# Side-chain chemistry of an antibody interface with a CPCC domain

A small, cysteine-rich domain sets an antibody a mixed chemical problem. Much of the site considered here is loop, rich in cysteine, proline and tyrosine, and it adjoins a helix on which charged and hydrophobic side chains sit close together. A binder must bury nonpolar surface while finding partners for any polar groups that it takes away from water.

The target is a cysteine-rich CPCC domain-containing protein from Bacillota, possibly represented by just one of its domains: MGYRCLCCGYLTLPVPDREAIGYICPVCFWENDVFLKKYTHKSACNRSLTLQEGEKNFIKFGACQERLVQYVREPKEEEIPPYYS

The starting design is an antibody Fv: VH: EVQLVESGAEVKKPGASVKVSCKASGYTFTSYIIHWVRQAPGQRLEWMGWIGTDPDVNKYSQKFQDRVTITRDTSASTAYMELSSLRSEDTAIYYCARELRKSSSFSFAFPNPALAYWGQGTLVTVSS VL: QSALTQPASVSGSPGQSITISCTGTSSNVGYGRSASWFQQHPGKAPKLMLYDVSKRPSGVSSRFSGSKSGNTASLTISGLQAEDEADYYCSSYKYPFRLVFGGGTKLTVL

Predicted starting complex, target first:
């Protein structure tokens, strides 16, 4: 069971996000940045995108950055989080 | 009471455009995704697209993406669907629908077919 | 875009149970647990009967139940009544970030 990527929400991280130093999510290609304190802070390792911008890009293009769309994959069944009730 | 009230029926010629409005009341308009769904006479429901709580966040059916634009005006609590280059096969009832649950813009920002509230439908007739 | 597969029609007598199937693929019905069901009477907007495969909105009779196995969602109506005669549509999330509807099923109560 994976842990939630902060950008796309799929359970792709091998450890919790605070421990996933530099891990790149295979579904959206966001590089996990343990130093982000807020959803609106810029992430240097993601070309100064914020998590908010990364999420919007993922919805629009299928990756956190349009240029990375060719590298992502669909989430696996076990990476899909359960719906809230 | 949640209500979605759509604009009145329209008659259009081929090649024209139509813009249907969907005025919402009884809830916090900016917290929910709005979908547009159409139904030609005697035919199935067709999903056209959705607009998110952020108006720059939307997605369209591949069938309609070249001709549809879905927008919203937060100050008027109103969503809009505009369909261009109309053809006779675009004759249909156009519905707006709101999701049951509030949208999340974080790790669960999926559109969901739990479409709990529907407008009354807007008949658009395309004929010469 | 292909519609989810539903039988064109189903019939049953008052008091019986019937099941309507909705078959898609791993990228929609088989993707998570998003399946919804709508009832539509002639001239009316659709009404949400089930969401998240099996959950009922407030005010929907417990005679309506849902399930999913693999790429097929099912709606079961027990204790059929005359007012259940309507068109029924399934819908699902469709990867990525889209929805899809089934082709619809006409339920006749004989």
């Amino acid at each position: 069971m994976g842990y939630r990527c902060l950008c796309c929400g799929y359970l792709t991280l091998p450890v919790p996000d605070r421990e996933a130093i530099g891990y790149i999510c295979p579904v959206c290609f966001w590089e996990n940045d343990v130093f982000l304190k807020k959803y609106t802070h810029k992430s240097a390792c993601n070309r100064s995108l914020t998590l908010q911008e990364g999420e919007k890009n993922f919805i629009k293009f299928g990756a956190c950055q349009e240029r990375l769309v060719q590298y992502v994959r669909e989430p696996k069944e076990e990476e899909i989080p359960p719906y809230y009730s | 009471e949640v209500q979605l009230v759509e604009s009145g029926a329209e008659v259009k010629k081929p090649g024209a455009s139509v813009k249907v409005s969907c005025k919402a009341s009884g809830y916090t308009f900016t917290s929910y995704i709005i979908h547009w769904v159409r139904q030609a006479p005697g035919q199935r429901l067709e999903w056209m697209g959705w607009i998110g709580t952020d108006p720059d966040v939307n997605k369209y059916s591949q069938k309609f993406q070249d001709r549809v634009t879905i927008t919203r005006d937060t100050s008027a609590s109103t969503a809009y669907m505009e369909l261009s280059s109309l053809r006779s096969e675009d004759t249909a009832i156009y519905y707006c629908a709101r999701e049951l649950r509030k949208s999340s813009s974080f790790s669960f920002a999926f559109p969901n077919p739990a479409l709990a509230y529907w407008g009354q439908g807007t008949l658009v007739t395309v004929s010469s | 875009q292909s519609a989810l597969t539903q039988p064109a029609s189903v019939s049953g007598s008052p008091g019986q149970s019937i099941t309507i199937s909705c078959t898609g693929t791993s990228s929609n019905v088989g993707y998570g647990r998003s399946a919804s069901w709508f009832q539509q009477h002639p001239g009316k907007a659709p009404k949400l009967m089930l969401y998240d495969v099996s959950k009922r909105p407030s005010g929907v009779s417990s005679r309506f139940s849902g399930s999913k196995s693999g790429n097929t969602a099912s709606l079961t109506i027990s204790g059929l009544q005359a007012e259940d005669e309507a068109d029924y549509y399934c819908s699902s999330y469709k990867y990525p970030f889209r929805l899809v509807f089934g082709g619809g099923t006409k339920l006749t109560v004989l």

All structures and effects on binding described here come from computational prediction, with none measured in the laboratory. Binder residues carry the prefix H: or L: for the heavy or light chain, and unprefixed residues belong to the target. Numbering is sequential along each chain. Each step applies one or more swaps to the best design so far, initially the starting design, which has no reliably predicted position on the target.

## CDR-L3 and the surrounding loops

Step 1 combines L:Ser34Ala in CDR-L1 with L:Phe97Arg in CDR-L3, and scores below the starting design. A hydroxyl is removed and an aromatic ring gives way to a positive charge. Neither design docks convincingly, so contacts cannot explain the decline.

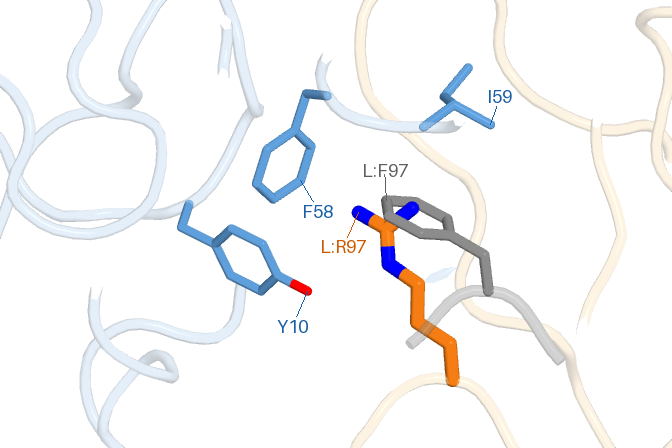
L:Phe97Arg beside Tyr10, Phe58 and Ile59, with the old side chain gray, the new one orange and target residues blue, as in all the close-ups. Only one of the repeated predictions is pictured each time, with dashes for its possible hydrogen bonds; the text counts only contacts that most of the models share.

In step 2, H:Asp54Ser in CDR-H2, H:Ser107Ala in CDR-H3 and L:Phe97Val are together predicted to diminish binding. The swaps remove a charge, a hydroxyl and a ring, and the binder's placement stays uncertain.

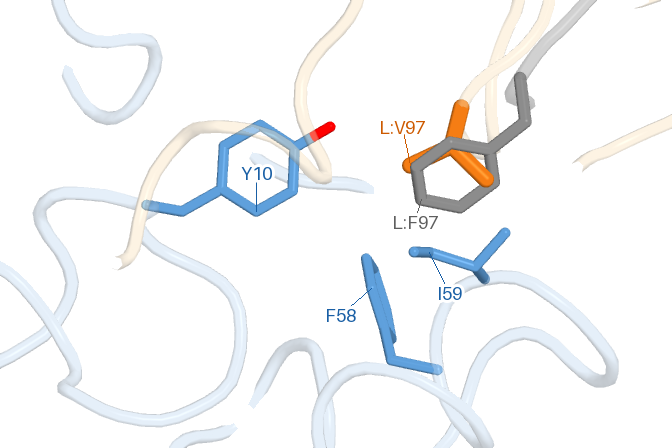
L:Phe97Val with target residues Tyr10, Phe58 and Ile59.

Step 3 makes H:Phe106Tyr alone, in CDR-H3, and scores about level with the start. The tyrosine rests against Tyr39, whereas the phenylalanine had no assignable partner. This contact brings no clear advantage, and the swap is not kept.

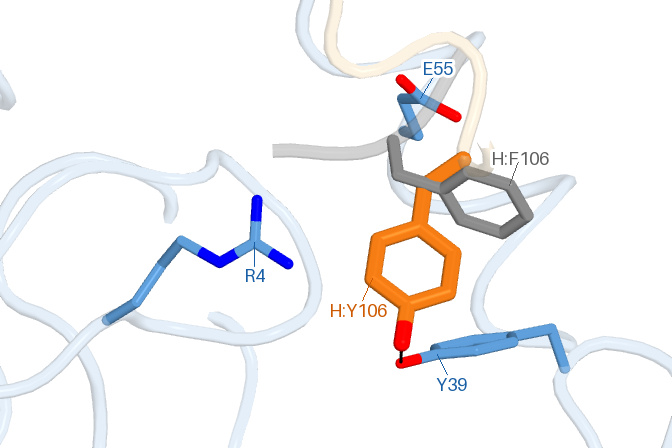
H:Phe106Tyr near Arg4, Tyr39 and Glu55.

When step 4 joins H:Phe106Tyr to H:Phe110Tyr and L:Tyr95Val, the design scores below the start. CDR-H3 gains hydroxyls while CDR-L3 loses a ring, and no dependable complex forms. Because the swap at H:106 is neutral alone, the cost probably involves the other two.

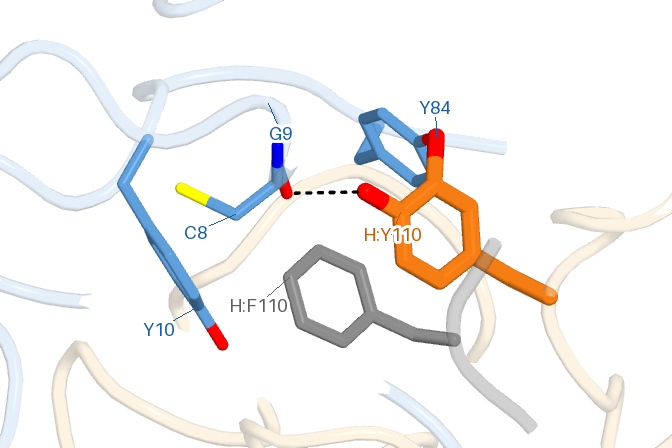
H:Phe110Tyr with Cys8, Gly9, Tyr10 and Tyr84.

Step 5, comprising H:Asp54Tyr, L:Tyr31Asp and L:Tyr95Arg, is predicted to diminish binding. Two light-chain aromatics become charged and a heavy-chain acid becomes aromatic, but the binding mode remains too uncertain to show which change matters.

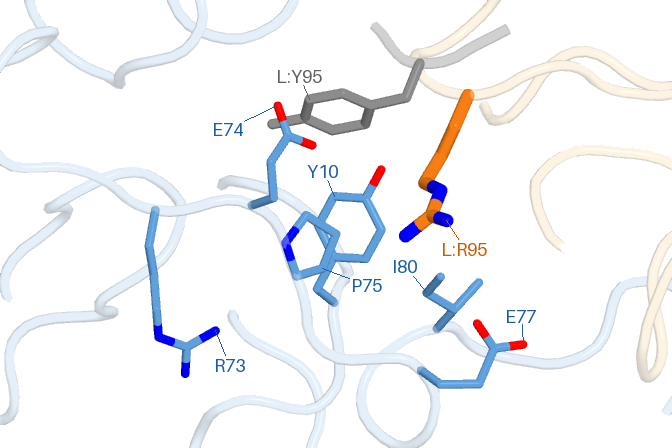
L:Tyr95Arg among Tyr10, Arg73, Glu74, Pro75, Glu77 and Ile80.

H:Phe108Met, L:Lys55His in CDR-L2 and L:Phe97Ile make up step 6, which scores below the start. Methionine and isoleucine preserve hydrophobicity without the flat face of phenylalanine. No trustworthy contacts reveal whether that shape is what is missed.

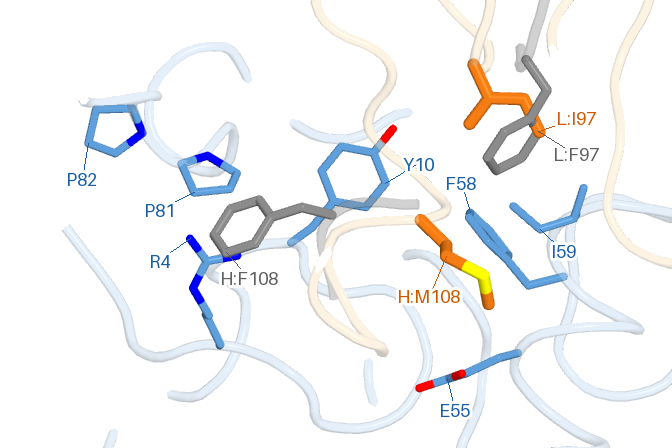
H:Phe108Met and L:Phe97Ile with Arg4, Tyr10, Glu55, Phe58, Ile59, Pro81 and Pro82.

## The serines of CDR-H3

The single swap of step 7, H:Ser107Gly, is predicted to diminish binding. Glycine removes the side chain and frees the backbone, which may loosen an already long loop, although the unresolved docking leaves this a conjecture.

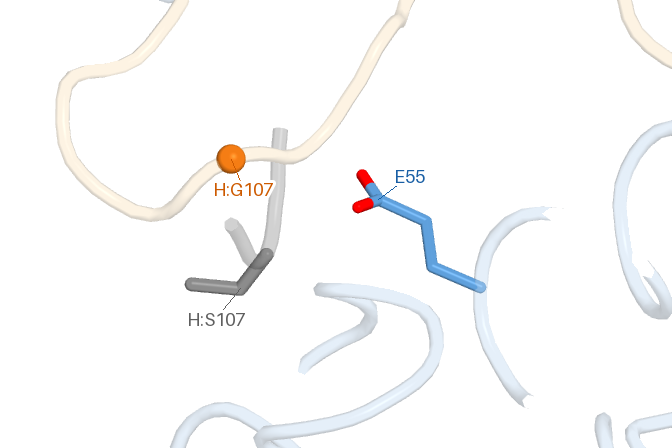
H:Ser107Gly near Glu55, with the old binder laid onto the new pose.

Step 8 pairs H:Ser107Leu with L:Tyr95Met and scores below the start, again without a settled position on the target. Alanine, glycine and leucine at H:107 all appear in weaker-scoring designs, but only glycine is tested alone. The starting design remains the best design so far.

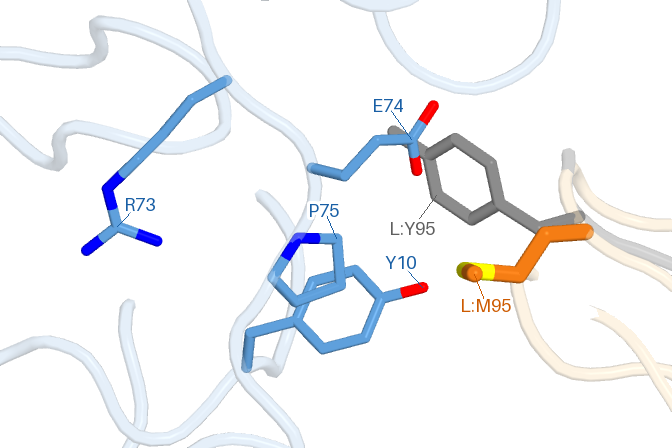
L:Tyr95Met beside Tyr10, Arg73, Glu74 and Pro75.

In step 9, H:Ser105Arg is predicted to boost binding greatly. Where the serine had no defined partner, the arginine forms a salt bridge with Glu55, donates a hydrogen bond to the backbone of Leu6 and lies against Tyr39. Its long chain and flat, positive guanidinium group suit a spot that offers an acid, a backbone acceptor and an aromatic ring. Engaging the cysteine-rich loop and the helix at once plausibly fixes the antibody's orientation. This becomes the best design so far.

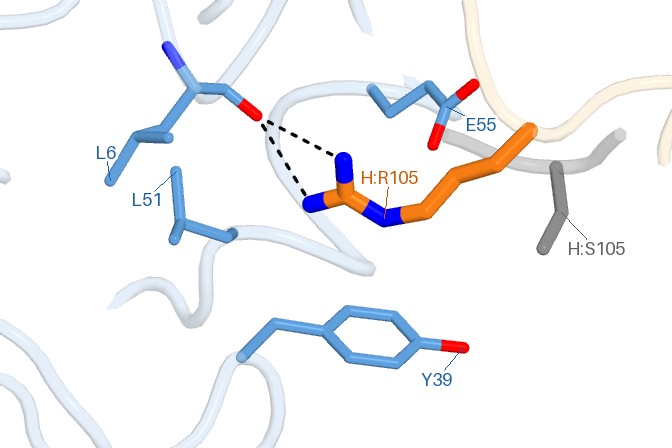
H:Ser105Arg with Leu6, Tyr39, Leu51 and Glu55.

## The target's helix and tyrosine tail

Step 10 introduces H:Pro55Trp, H:Asn112Asp and L:Gly32Ile, and scores above the best design so far. In CDR-H2, the proline made no persistent contact, while the broad tryptophan ring covers Gln52 and Lys56 on the helix. In CDR-H3, the asparagine only grazed Tyr83. The aspartate sits against Tyr83 and Tyr84 and hydrogen-bonds to the latter, as befits a carboxylate, a strong acceptor. L:Ile32 finds no lasting partner and gives up the glycine's faint contact with Ile80.

Nearby, H:Arg101 and the backbone of H:Pro111 gain hydrogen bonds to Tyr83, and L:Arg33 settles against Ile80. The salt bridge from H:Asp54 to Lys56 disappears, as do the contact of H:Arg101 with Ser85 and the hydrogen bond from L:Tyr31 to Tyr10. The new hold on helix and tail seems to outweigh these losses. No swap can be credited individually, and all three are carried forward.

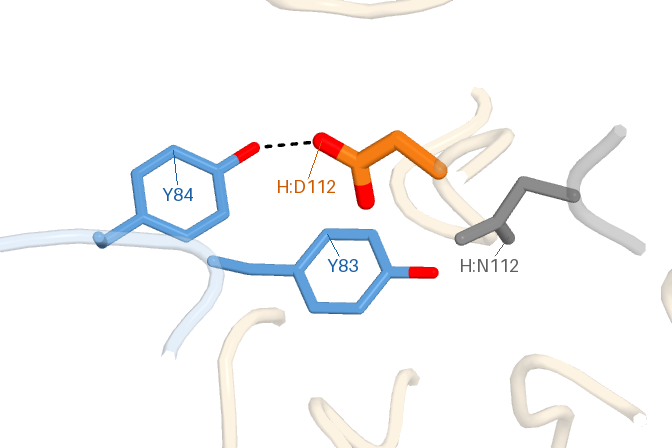
H:Asn112Asp beside Tyr83 and Tyr84.

Two CDR-H3 swaps, H:Arg101Lys and H:Ala109Val, are predicted to boost binding in step 11. The lysine keeps the arginine's hydrogen bond to the Tyr83 backbone and its contact with Tyr84, though it no longer packs against Tyr83. The alanine only brushed Cys8, Tyr10 and Ile59, whereas the valine nestles against Tyr10, Phe58 and Ile59. H:Phe106 also comes to rest on Glu55. Better filling of a hydrophobic patch by the branched valine is a likely explanation, although its effect is not separated from the lysine's. Both swaps enter the best design so far.

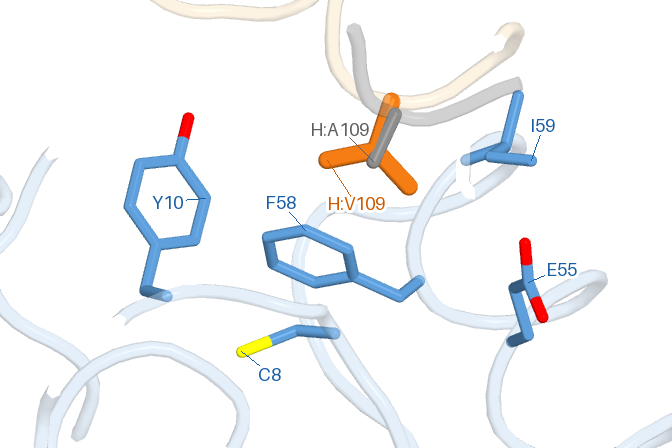
H:Ala109Val among Cys8, Tyr10, Glu55, Phe58 and Ile59.

## The light chain and the C-terminal stretch

With L:Arg33Trp alone, step 12 scores below the best design so far. The CDR-L1 arginine hydrogen-bonds to the backbone at Glu77 and Ile80 and also leans on Ile80. Tryptophan retains only the packing. Further along, H:Lys101 loses contact with Tyr84, H:Phe110 leaves Tyr83, and the H:Pro111 backbone bond to Tyr83 breaks. This suggests that the arginine's flexible reach and donor groups help hold the tail where CDR-H3 can meet it, so the arginine stays.

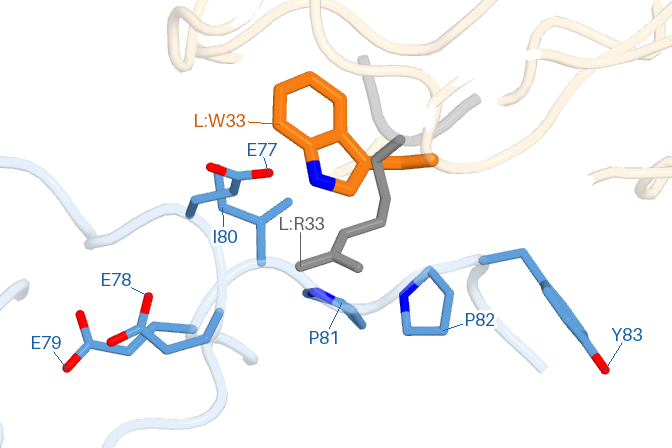
L:Arg33Trp alongside Glu77, Glu78, Glu79, Ile80, Pro81, Pro82 and Tyr83.

Step 13 combines H:Lys59Val with H:Asp112Trp and is predicted to diminish binding sharply. The CDR-H2 lysine both packs against Ile59 and hydrogen-bonds to its backbone, while the short, nonpolar valine scarcely reaches it. Tryptophan still contacts Tyr83 and Tyr84 but lacks the aspartate's hydrogen bond, and the H:Pro111 bond to Tyr83 is lost too. A new salt bridge between L:Arg33 and Glu77 does not rescue the design. Hydrophobic surface appears to be a poor substitute for these polar links, and neither swap is kept.

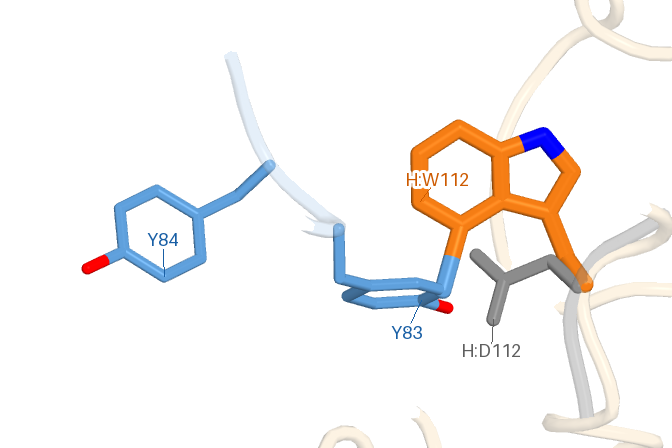
H:Asp112Trp beside Tyr83 and Tyr84.

In step 14, L:Asn28Asp, L:Tyr51Gly and L:Tyr95Arg together score far below the best design so far. L:28 has no regular contact with the target in either form. Glycine at framework position L:51 removes a ring that lay against Tyr84, and the links from H:Lys101 and H:Asp112 to Tyr84 weaken through lost packing and a lost hydrogen bond, respectively. L:Tyr95 spans Tyr10, Glu74 and Pro75, while the arginine keeps Pro75 and forms a salt bridge with Glu74 but abandons Tyr10. H:Phe106 also slips off Glu55. The new charge pair apparently cannot repay the lost aromatic support, and the set is discarded.

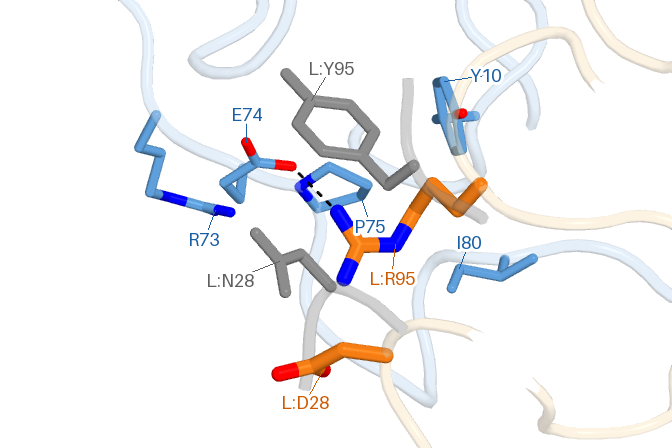
L:Tyr95Arg and L:Asn28Asp with Tyr10, Arg73, Glu74, Pro75 and Ile80.

H:Phe110Tyr, H:Asp112Phe and L:Arg33His, made together in step 15, are predicted to diminish binding severely. H:Phe110 bridges Gly9 and Tyr10 in the cysteine-rich loop and Pro81 and Tyr83 in the tail, but the tyrosine keeps only Tyr83, perhaps because its hydroxyl is hard to bury there. H:Phe112 and L:His33 both fall out of stable contact, forfeiting the hydrogen bonds of the aspartate and arginine. H:Val109 withdraws from Phe58 and Ile59, and H:Pro111 loses its bond to Tyr83. The damage cannot be assigned to one swap, and none is retained.

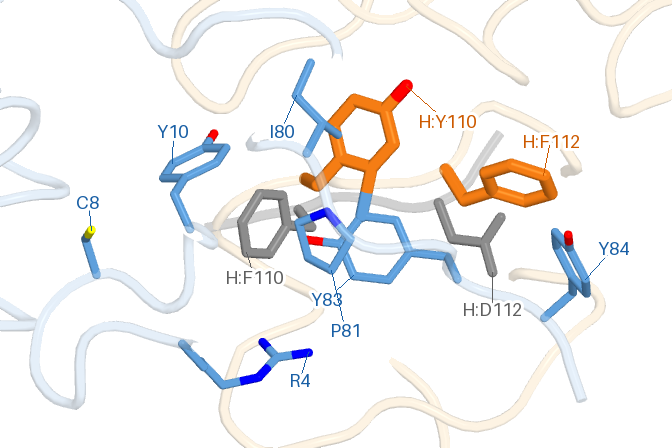
H:Phe110Tyr and H:Asp112Phe with Arg4, Cys8, Tyr10, Ile80, Pro81, Tyr83 and Tyr84.

## The assembled interface

The best design overall is that of step 11, carrying H:Pro55Trp, H:Arg101Lys, H:Ser105Arg, H:Ala109Val, H:Asn112Asp and L:Gly32Ile. It scores far above the start, and its interface is predicted with confidence.

Its sequence is: VH: EVQLVESGAEVKKPGASVKVSCKASGYTFTSYIIHWVRQAPGQRLEWMGWIGTDWDVNKYSQKFQDRVTITRDTSASTAYMELSSLRSEDTAIYYCARELKKSSRFSFVFPDPALAYWGQGTLVTVSS VL: QSALTQPASVSGSPGQSITISCTGTSSNVGYIRSASWFQQHPGKAPKLMLYDVSKRPSGVSSRFSGSKSGNTASLTISGLQAEDEADYYCSSYKYPFRLVFGGGTKLTVL

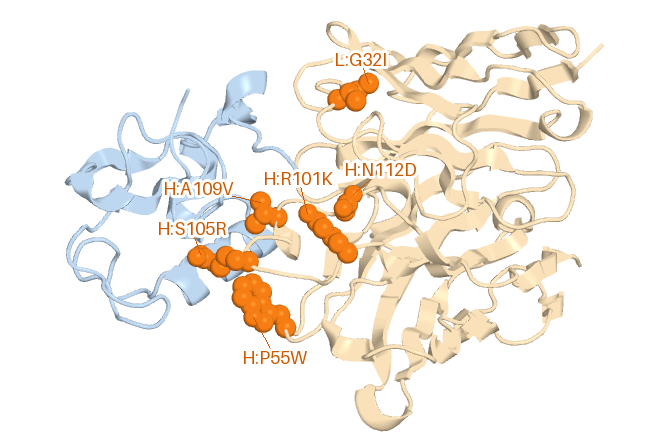
The whole final complex, with the target pale blue, the binder pale orange and side chains that differ from the start shown as orange spheres.

The predictions favor a binder whose CDR-H3 ties together the target's cysteine-rich loop, helix and tail. The clearest single gain is arginine at H:105, reaching Glu55, Tyr39 and the Leu6 backbone. Around it, the modelled interface relies on nonpolar and aromatic side chains. H:Phe106 and H:Phe110 cover the loop, and H:Val109, H:Phe108 and L:Phe97 gather around Ile59. H:Trp55 lies on the helix, L:Tyr93 and L:Tyr95 meet Tyr10, and L:Tyr51 supports Tyr84.

Polar partners complete the predicted fit: arginine at L:33 and lysines at H:59 and H:101 for exposed target backbone, and a small acceptor, aspartate, at H:112 for Tyr84. With the caution that most swaps are tested in groups, the predictions argue against rings at L:33 or H:112, a short hydrophobe at H:59, a hydroxyl at H:110, glycine at H:107, and giving up the tyrosines at L:51 and L:95, even in exchange for a salt bridge.